# Tuning a minibinder against acyl carrier protein

The target is a bacterial acyl carrier protein, possibly one domain of a larger chain: MSTSDTVRSILVSKVYVEVPINEMDDDAGLRDDFGVDSLGFVELRAQLEDTFGIEIEDDDFNADNFSTIANIVGYVDRVKNGDAVGAPSTAQNT

The starting design is a helical minibinder of 63 residues: PPYYTEKELILFLYKYFKLLKKKLPGKSSKEIRGILREVAEKNRASGKLEDIRKDILEIIKNN

Predicted complex (target, then binder):
Amino acid sequence: MSTSDTVRSILVSKVYVEVPINEMDDDAGLRDDFGVDSLGFVELRAQLEDTFGIEIEDDDFNADNFSTIANIVGYVDRVKNGDAVGAPSTAQNT
Amino acid sequence: PPYYTEKELILFLYKYFKLLKKKLPGKSSKEIRGILREVAEKNRASGKLEDIRKDILEIIKNN
């Protein structure tokens, strides 16, 4: 199962996004287009850590990394392949 | 008037979300988010993270 497929599954089954998986544009905004609120982002962060066996630092929990499915997939793939050294480091702003 | 920023609240809620998942393993993530939402709402008038923290720790103690 691809990183993208896994992220979409988390959004539906754990965050409870009401958009059907087949209508989730990779470039659509999680907050503005999918309605993810602050606690939804908290759940998403925890689920990504548990599912991918990674530790997401507070500085990486930001809009640059978490605004769209494409950004999340890119972030997760970078961490899985490189242990997050050099990843963007700004805090999530809701 | 909250005495914290939205960023501070999100990081605070993440820390206690992880703690509650560990301390209350019989509760789903949705239930834990509901607990955090209720505690944050209960303490909206005071606007202090310490009041939220106090209520969370009491929940852990009583469960």

The site lies mainly on a target helix that presents nonpolar Leu39, Val42 and Ala46 among Ser38, Glu43, Arg45 and Glu49, with Phe61 in a nearby loop. The binder's first helix meets this surface with Glu6, Ile10, Leu11, Leu13, Tyr14, Phe17 and Lys18, and its second with Lys30, Arg33, Leu36 and Arg37.

All structures and binding outcomes here come from computation, not from experiment. Each mutant is made from, and compared with, the current lead, which is initially the starting design. Every change is to the binder.

## Glu6Gln and Arg33Asn

With Glu6Gln and Arg33Asn, predicted binding is weaker. In the current lead, Glu6 hydrogen-bonds to target Ser38, while Arg33 pairs with target Glu43 and reaches the backbone of target Lys14. Short, neutral asparagine probably cannot replace that arginine, but the mutant cannot be placed reliably, and either change could be responsible.

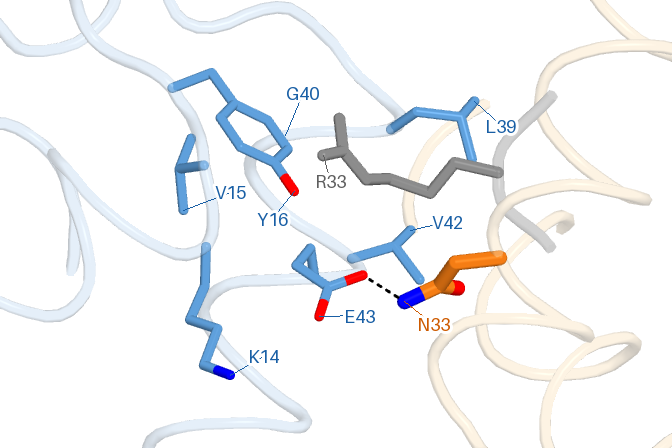
Arg33Asn near target Lys14, Tyr16 and Glu43, with the old side chain gray, the new one orange and target residues blue. These views use one predicted model apiece and draw its polar contacts as dashes; the discussion ignores those that don't recur across predictions.

## Ile10Leu and Tyr14Arg

Combining Ile10Leu with Tyr14Arg gives a mutant that ranks far worse. Binder Ile10 normally rests against target Ser38, Phe61 and Thr94, and binder Tyr14 lies across target Val42, Arg45 and Ala46. The new contacts are uncertain, and this pair alone cannot show which change matters.

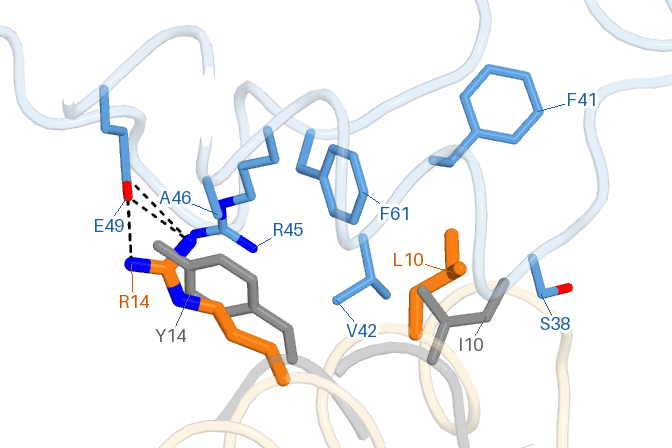
Ile10Leu and Tyr14Arg with target Ser38, Val42, Arg45 and Phe61.

## Arg33Tyr

Arg33Tyr underperforms in silico. The binder shifts, and the new ring settles against target Val42 and Glu43. The salt bridge to Glu43, the bond to target Lys14 and the packing against target Tyr16 and Leu39 all disappear, suggesting that a ring is a poor substitute for arginine's flexible reach and charged tip.

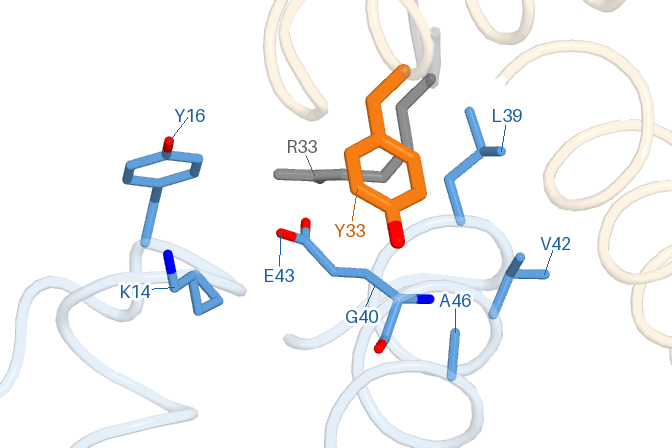
Arg33Tyr with target Lys14, Val42 and Glu43.

## Tyr14Arg

Predicted affinity falls sharply with Tyr14Arg alone, so this change could account for the earlier loss alongside Ile10Leu. Tyrosine both covers the target helix and hydrogen-bonds to its Glu49. No dependable structure emerges for the mutant, but arginine plausibly sacrifices ring packing while bringing positive charge close to target Arg45.

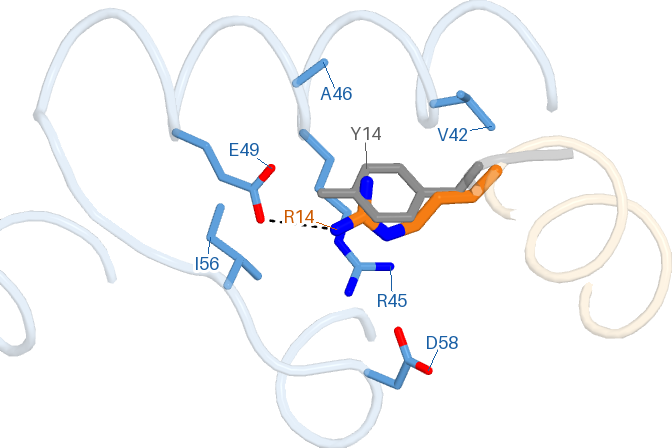
Tyr14Arg with target Val42, Arg45, Ala46 and Glu49.

## Glu6Met and Arg33Lys

The mutant carrying Glu6Met and Arg33Lys ranks worse. Methionine trades a hydrogen bond for packing against target Arg31, Asp37 and Ser38. Lysine keeps the salt bridge to target Glu43 but no longer reaches target Lys14, Tyr16 or Leu39. Lost hydrogen bonds may outweigh the added packing, though the changes are not separated.

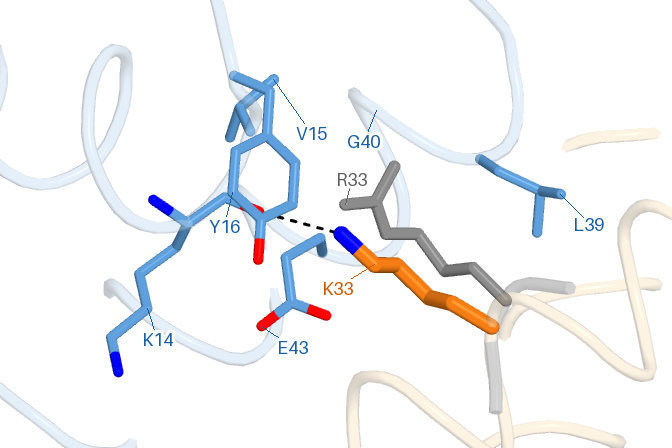
Arg33Lys with target Lys14, Leu39 and Glu43.

## Tyr14His

Tyr14His weakens predicted binding. Histidine touches and hydrogen-bonds to target Arg45, but gives up target Val42, Ala46 and Glu49. Binder Lys18 also loses its salt bridge to Glu49. The smaller ring appears unable to span the surface that tyrosine covers.

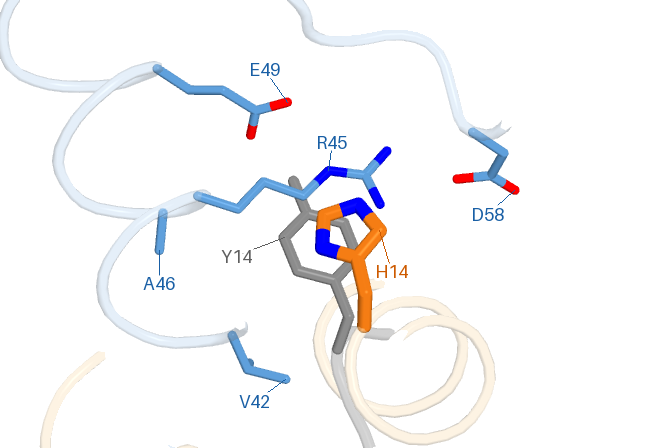
Tyr14His beside target Val42, Arg45 and Glu49.

## Ile10Ala

Predicted affinity falls with Ile10Ala. Alanine still meets target Ser38 but stops short of target Phe61 and Thr94. Trimming the side chain probably leaves unfilled space beside the phenylalanine ring.

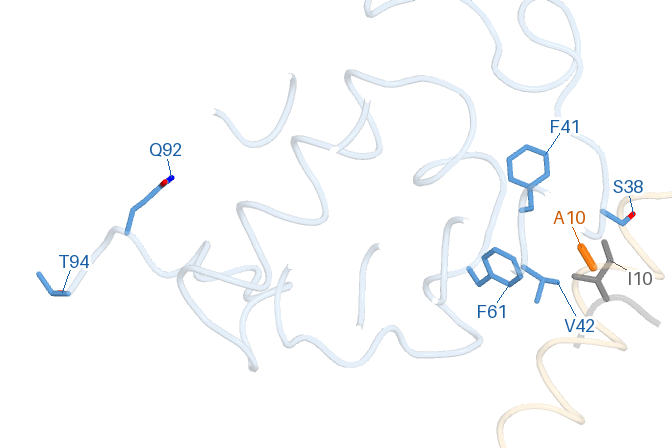
Ile10Ala with target Ser38, Phe61 and Thr94.

## Glu6Tyr and Lys18His

Together, Glu6Tyr and Lys18His underperform badly in silico. They replace the binder's partners for target Ser38 and Glu49, respectively. Histidine, shorter than lysine and mostly neutral, is unlikely to keep the Glu49 salt bridge, but the complex is too uncertain to apportion the loss.

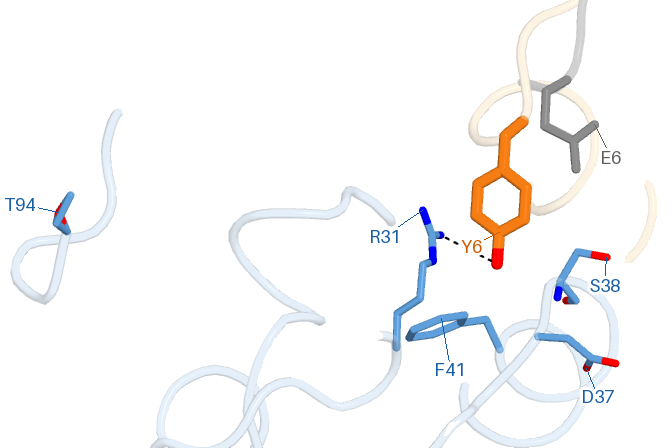
Glu6Tyr near target Arg31, Asp37 and Ser38.

## Lys18Gly and Leu36Lys

Predicted binding is much weaker with Lys18Gly and Leu36Lys. Glycine removes the charge that pairs with target Glu49 and tends to loosen helices, while the new lysine puts a charge where leucine met nonpolar target Leu39. Either could be costly, and no trustworthy arrangement is available to decide.

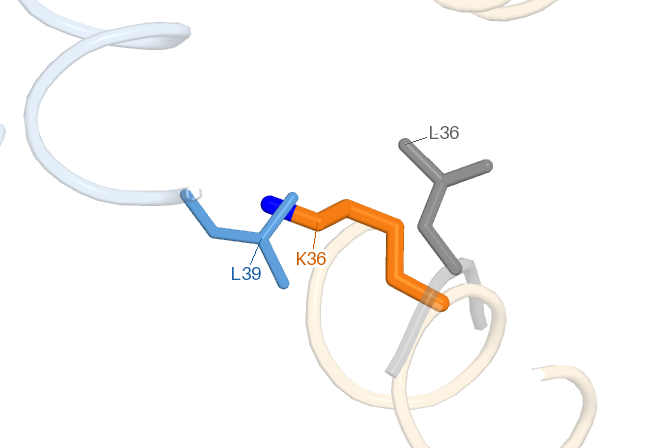
Leu36Lys beside target Leu39, with the mutant laid onto the current lead's pose.

## Ala40Gln

Ala40Gln outperforms the starting design in silico and becomes the current lead. Alanine had no steady target contact, and glutamine only grazes target Leu39. Elsewhere, binder Ile10 gains target Phe41 and binder Leu11 gains target Phe61, while binder Lys30 leaves target Tyr16. The benefit may be indirect, since glutamine's own contact explains little.

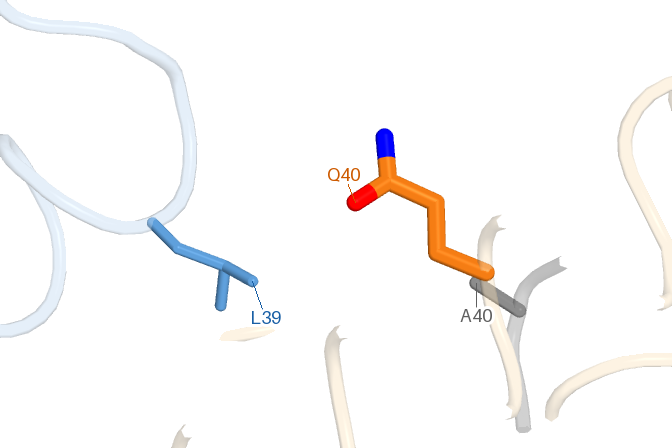
Ala40Gln with target Leu39.

## Leu9Glu and Leu11Phe

Adding Leu9Glu and Leu11Phe makes the design rank far worse. Glutamate hydrogen-bonds to target Ser38, which leucine only brushed, and phenylalanine keeps target Phe61 but loses target Asp58. Binder Arg33 also parts from target Tyr16 and Glu43. Extra bulk or charge may unsettle the fit, but neither change is isolated.

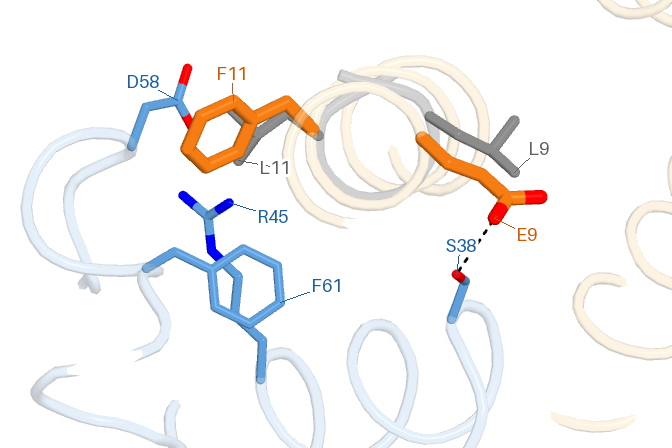
Leu9Glu and Leu11Phe with target Ser38, Asp58 and Phe61.

## Glu6Ser and Leu11Lys

Glu6Ser with Leu11Lys brings a steep fall in predicted affinity. In the current lead, Glu6 forms a salt bridge with target Arg31, whereas serine has no steady partner. Lysine stays against target Asp58 without forming a salt bridge and loses target Phe61. Both losses may contribute.

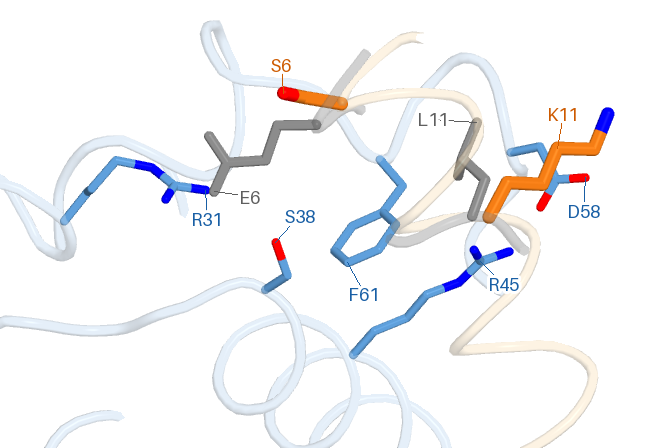
Glu6Ser and Leu11Lys with target Arg31, Asp58 and Phe61.

## Ile10Leu and Arg37Gln

Predicted binding is stronger with Ile10Leu and Arg37Gln, and both are carried forward. Leucine keeps target Ser38 and Phe61, though not Phe41, and binder Lys7 gains a hydrogen bond to the Phe61 backbone. Glutamine gives up the salt bridge to target Asp37, and binder Arg33 loses its own to target Glu43. A better fit near Phe61 may compensate, although this pair alone cannot assign credit.

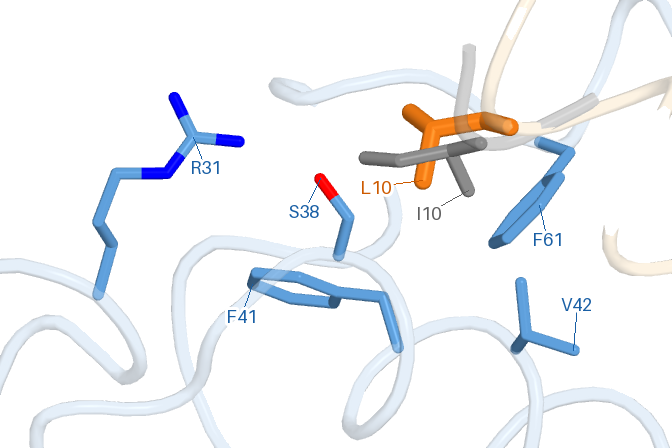
Ile10Leu with target Ser38, Phe41 and Phe61.

## Arg33Lys and Asp51Glu

Arg33Lys paired with Asp51Glu ranks worse. Lysine keeps target Leu39 but loses arginine's hydrogen bonds to the backbone of target Lys14 and Val15. Binder position 51 has no steady target contact in either form, so Arg33Lys is the likelier cause, implying that positive charge alone is insufficient.

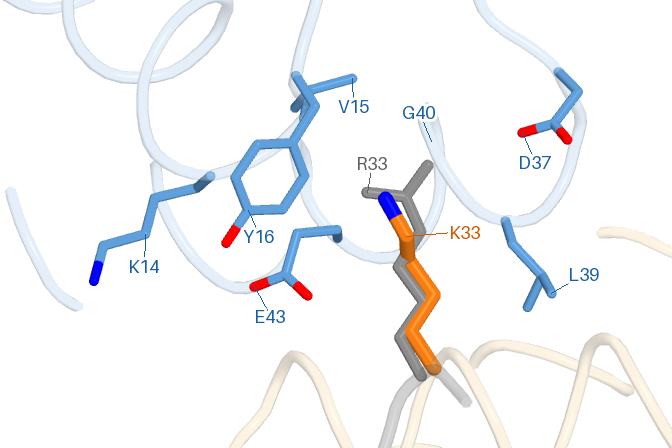
Arg33Lys near target Lys14, Val15 and Leu39.

## Lys27Tyr

Lys27Tyr leaves predicted affinity essentially unchanged and is not retained. The position lies in a binder loop, where neither side chain holds a contact with the target, so there is probably little at stake.

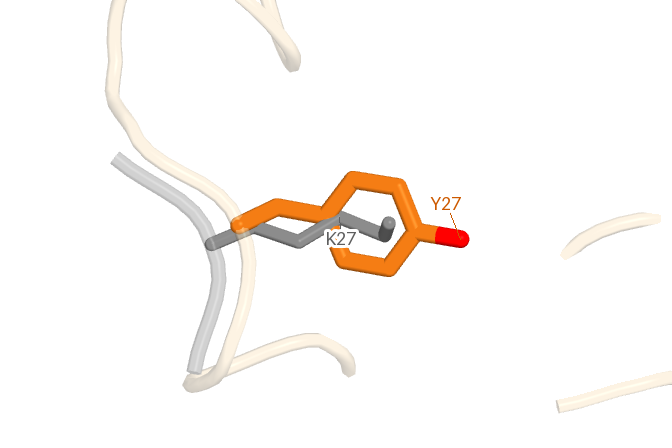
Lys27Tyr, with no target residue close enough to be drawn.

## Glu6Asp and Phe17Met

With Glu6Asp and Phe17Met, the design underperforms in silico. The shorter acid loses what are now faint contacts with target Arg31 and Ser38. Methionine retains target Val42 and Glu43 but misses Ala46. Reduced reach or the loss of a flat ring could each explain the result.

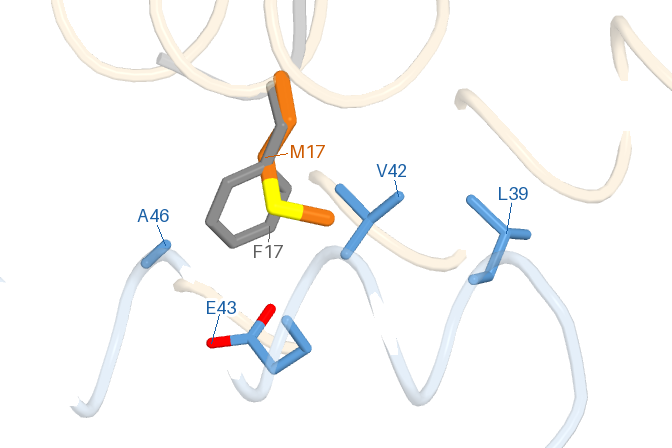
Phe17Met with target Val42, Glu43 and Ala46.

## Leu10Ile

The reversion Leu10Ile ranks far worse, which isolates a benefit of leucine when binder Gln37 is present. Both isomers touch target Ser38 and Phe61, although binder Lys7 loses its bond to the Phe61 backbone. Isoleucine branches closer to the backbone and may fit less well, but the contacts do not explain so large a difference.

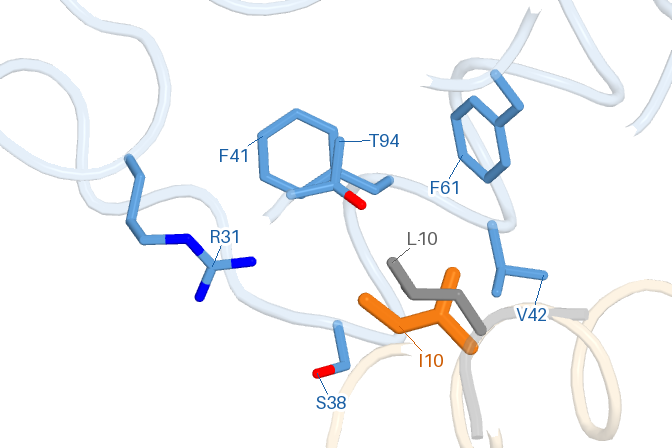
Leu10Ile beside target Ser38, Phe41 and Phe61.

## Phe17Tyr and Ala45Pro

Predicted affinity rises with Phe17Tyr and Ala45Pro, and both enter the current lead. Tyrosine preserves the packing against target Val42, Glu43 and Ala46 and adds a hydrogen bond to Glu43. Binder position 45 makes no steady target contact before or after. The hydroxyl is a plausible cause, but a structural effect of proline cannot be excluded. Binder Lys7 again loses its bond to target Phe61, so that bond seems dispensable.

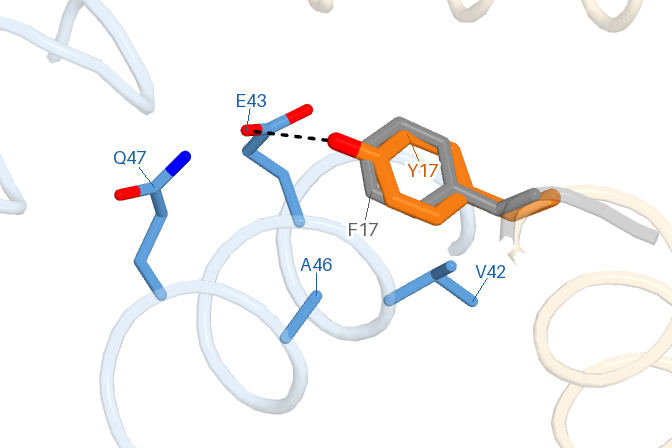
Phe17Tyr with target Val42, Glu43, Ala46 and Gln47.

## Leu10Phe

Leu10Phe makes predicted binding much weaker. The ring meets target Ser38 and Phe61 just as leucine does, so the contacts offer no explanation. Taken with alanine and isoleucine, it suggests a space that is selective for both size and shape.

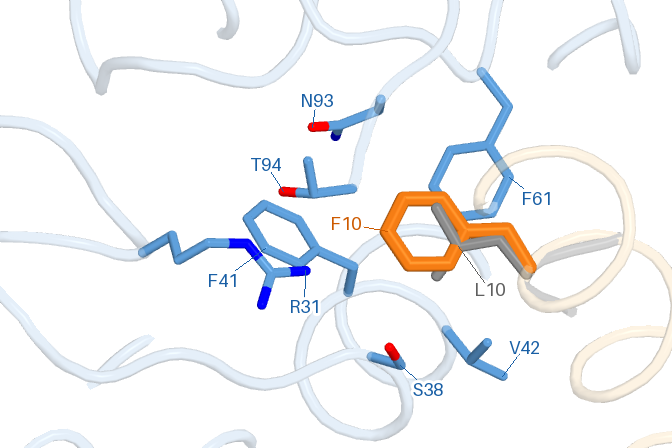
Leu10Phe with target Ser38, Val42 and Phe61.

## The final design

The best design carries Ile10Leu, Phe17Tyr, Arg37Gln, Ala40Gln and Ala45Pro. It ranks far better than the starting design, and its interface is predicted with confidence.

Its sequence is: PPYYTEKELLLFLYKYYKLLKKKLPGKSSKEIRGILQEVQEKNRPSGKLEDIRKDILEIIKNN

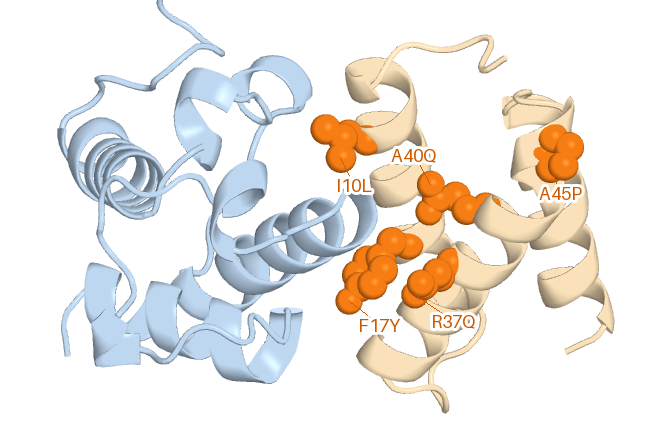
The final complex, with the target pale blue, the binder pale orange and side chains that differ from the start as orange spheres.

## What this target wants from a binder

The predictions favor a first helix that lays aromatic rings over target Val42 and Ala46, with hydroxyls reaching the neighboring acids. Binder Tyr14 bonds to target Glu49, and binder Tyr17 to target Glu43. Against target Ser38 and Phe61, leucine is the best of the residues tried at binder position 10. Binder Leu11 rests on target Asp58, while binder Leu13 and Leu36 cover target Leu39.

Around this core, the predictions favor long, charged side chains. Binder Glu6 pairs with target Arg31 and binder Lys18 with target Glu49, although neither was changed alone. Arginine is preferred at binder position 33, apparently for its ability to hydrogen-bond to the target backbone around Lys14 and Val15. At the rim, binder Gln40 helps for reasons that remain unclear.

The clearest choices to avoid in the binder are arginine or histidine at 14, tyrosine at 33, and a small, beta-branched or aromatic residue at 10. Every mutant that replaces Glu6, Leu11, Lys18, Arg33 or Leu36 also ranks worse, though most of that evidence comes from paired changes.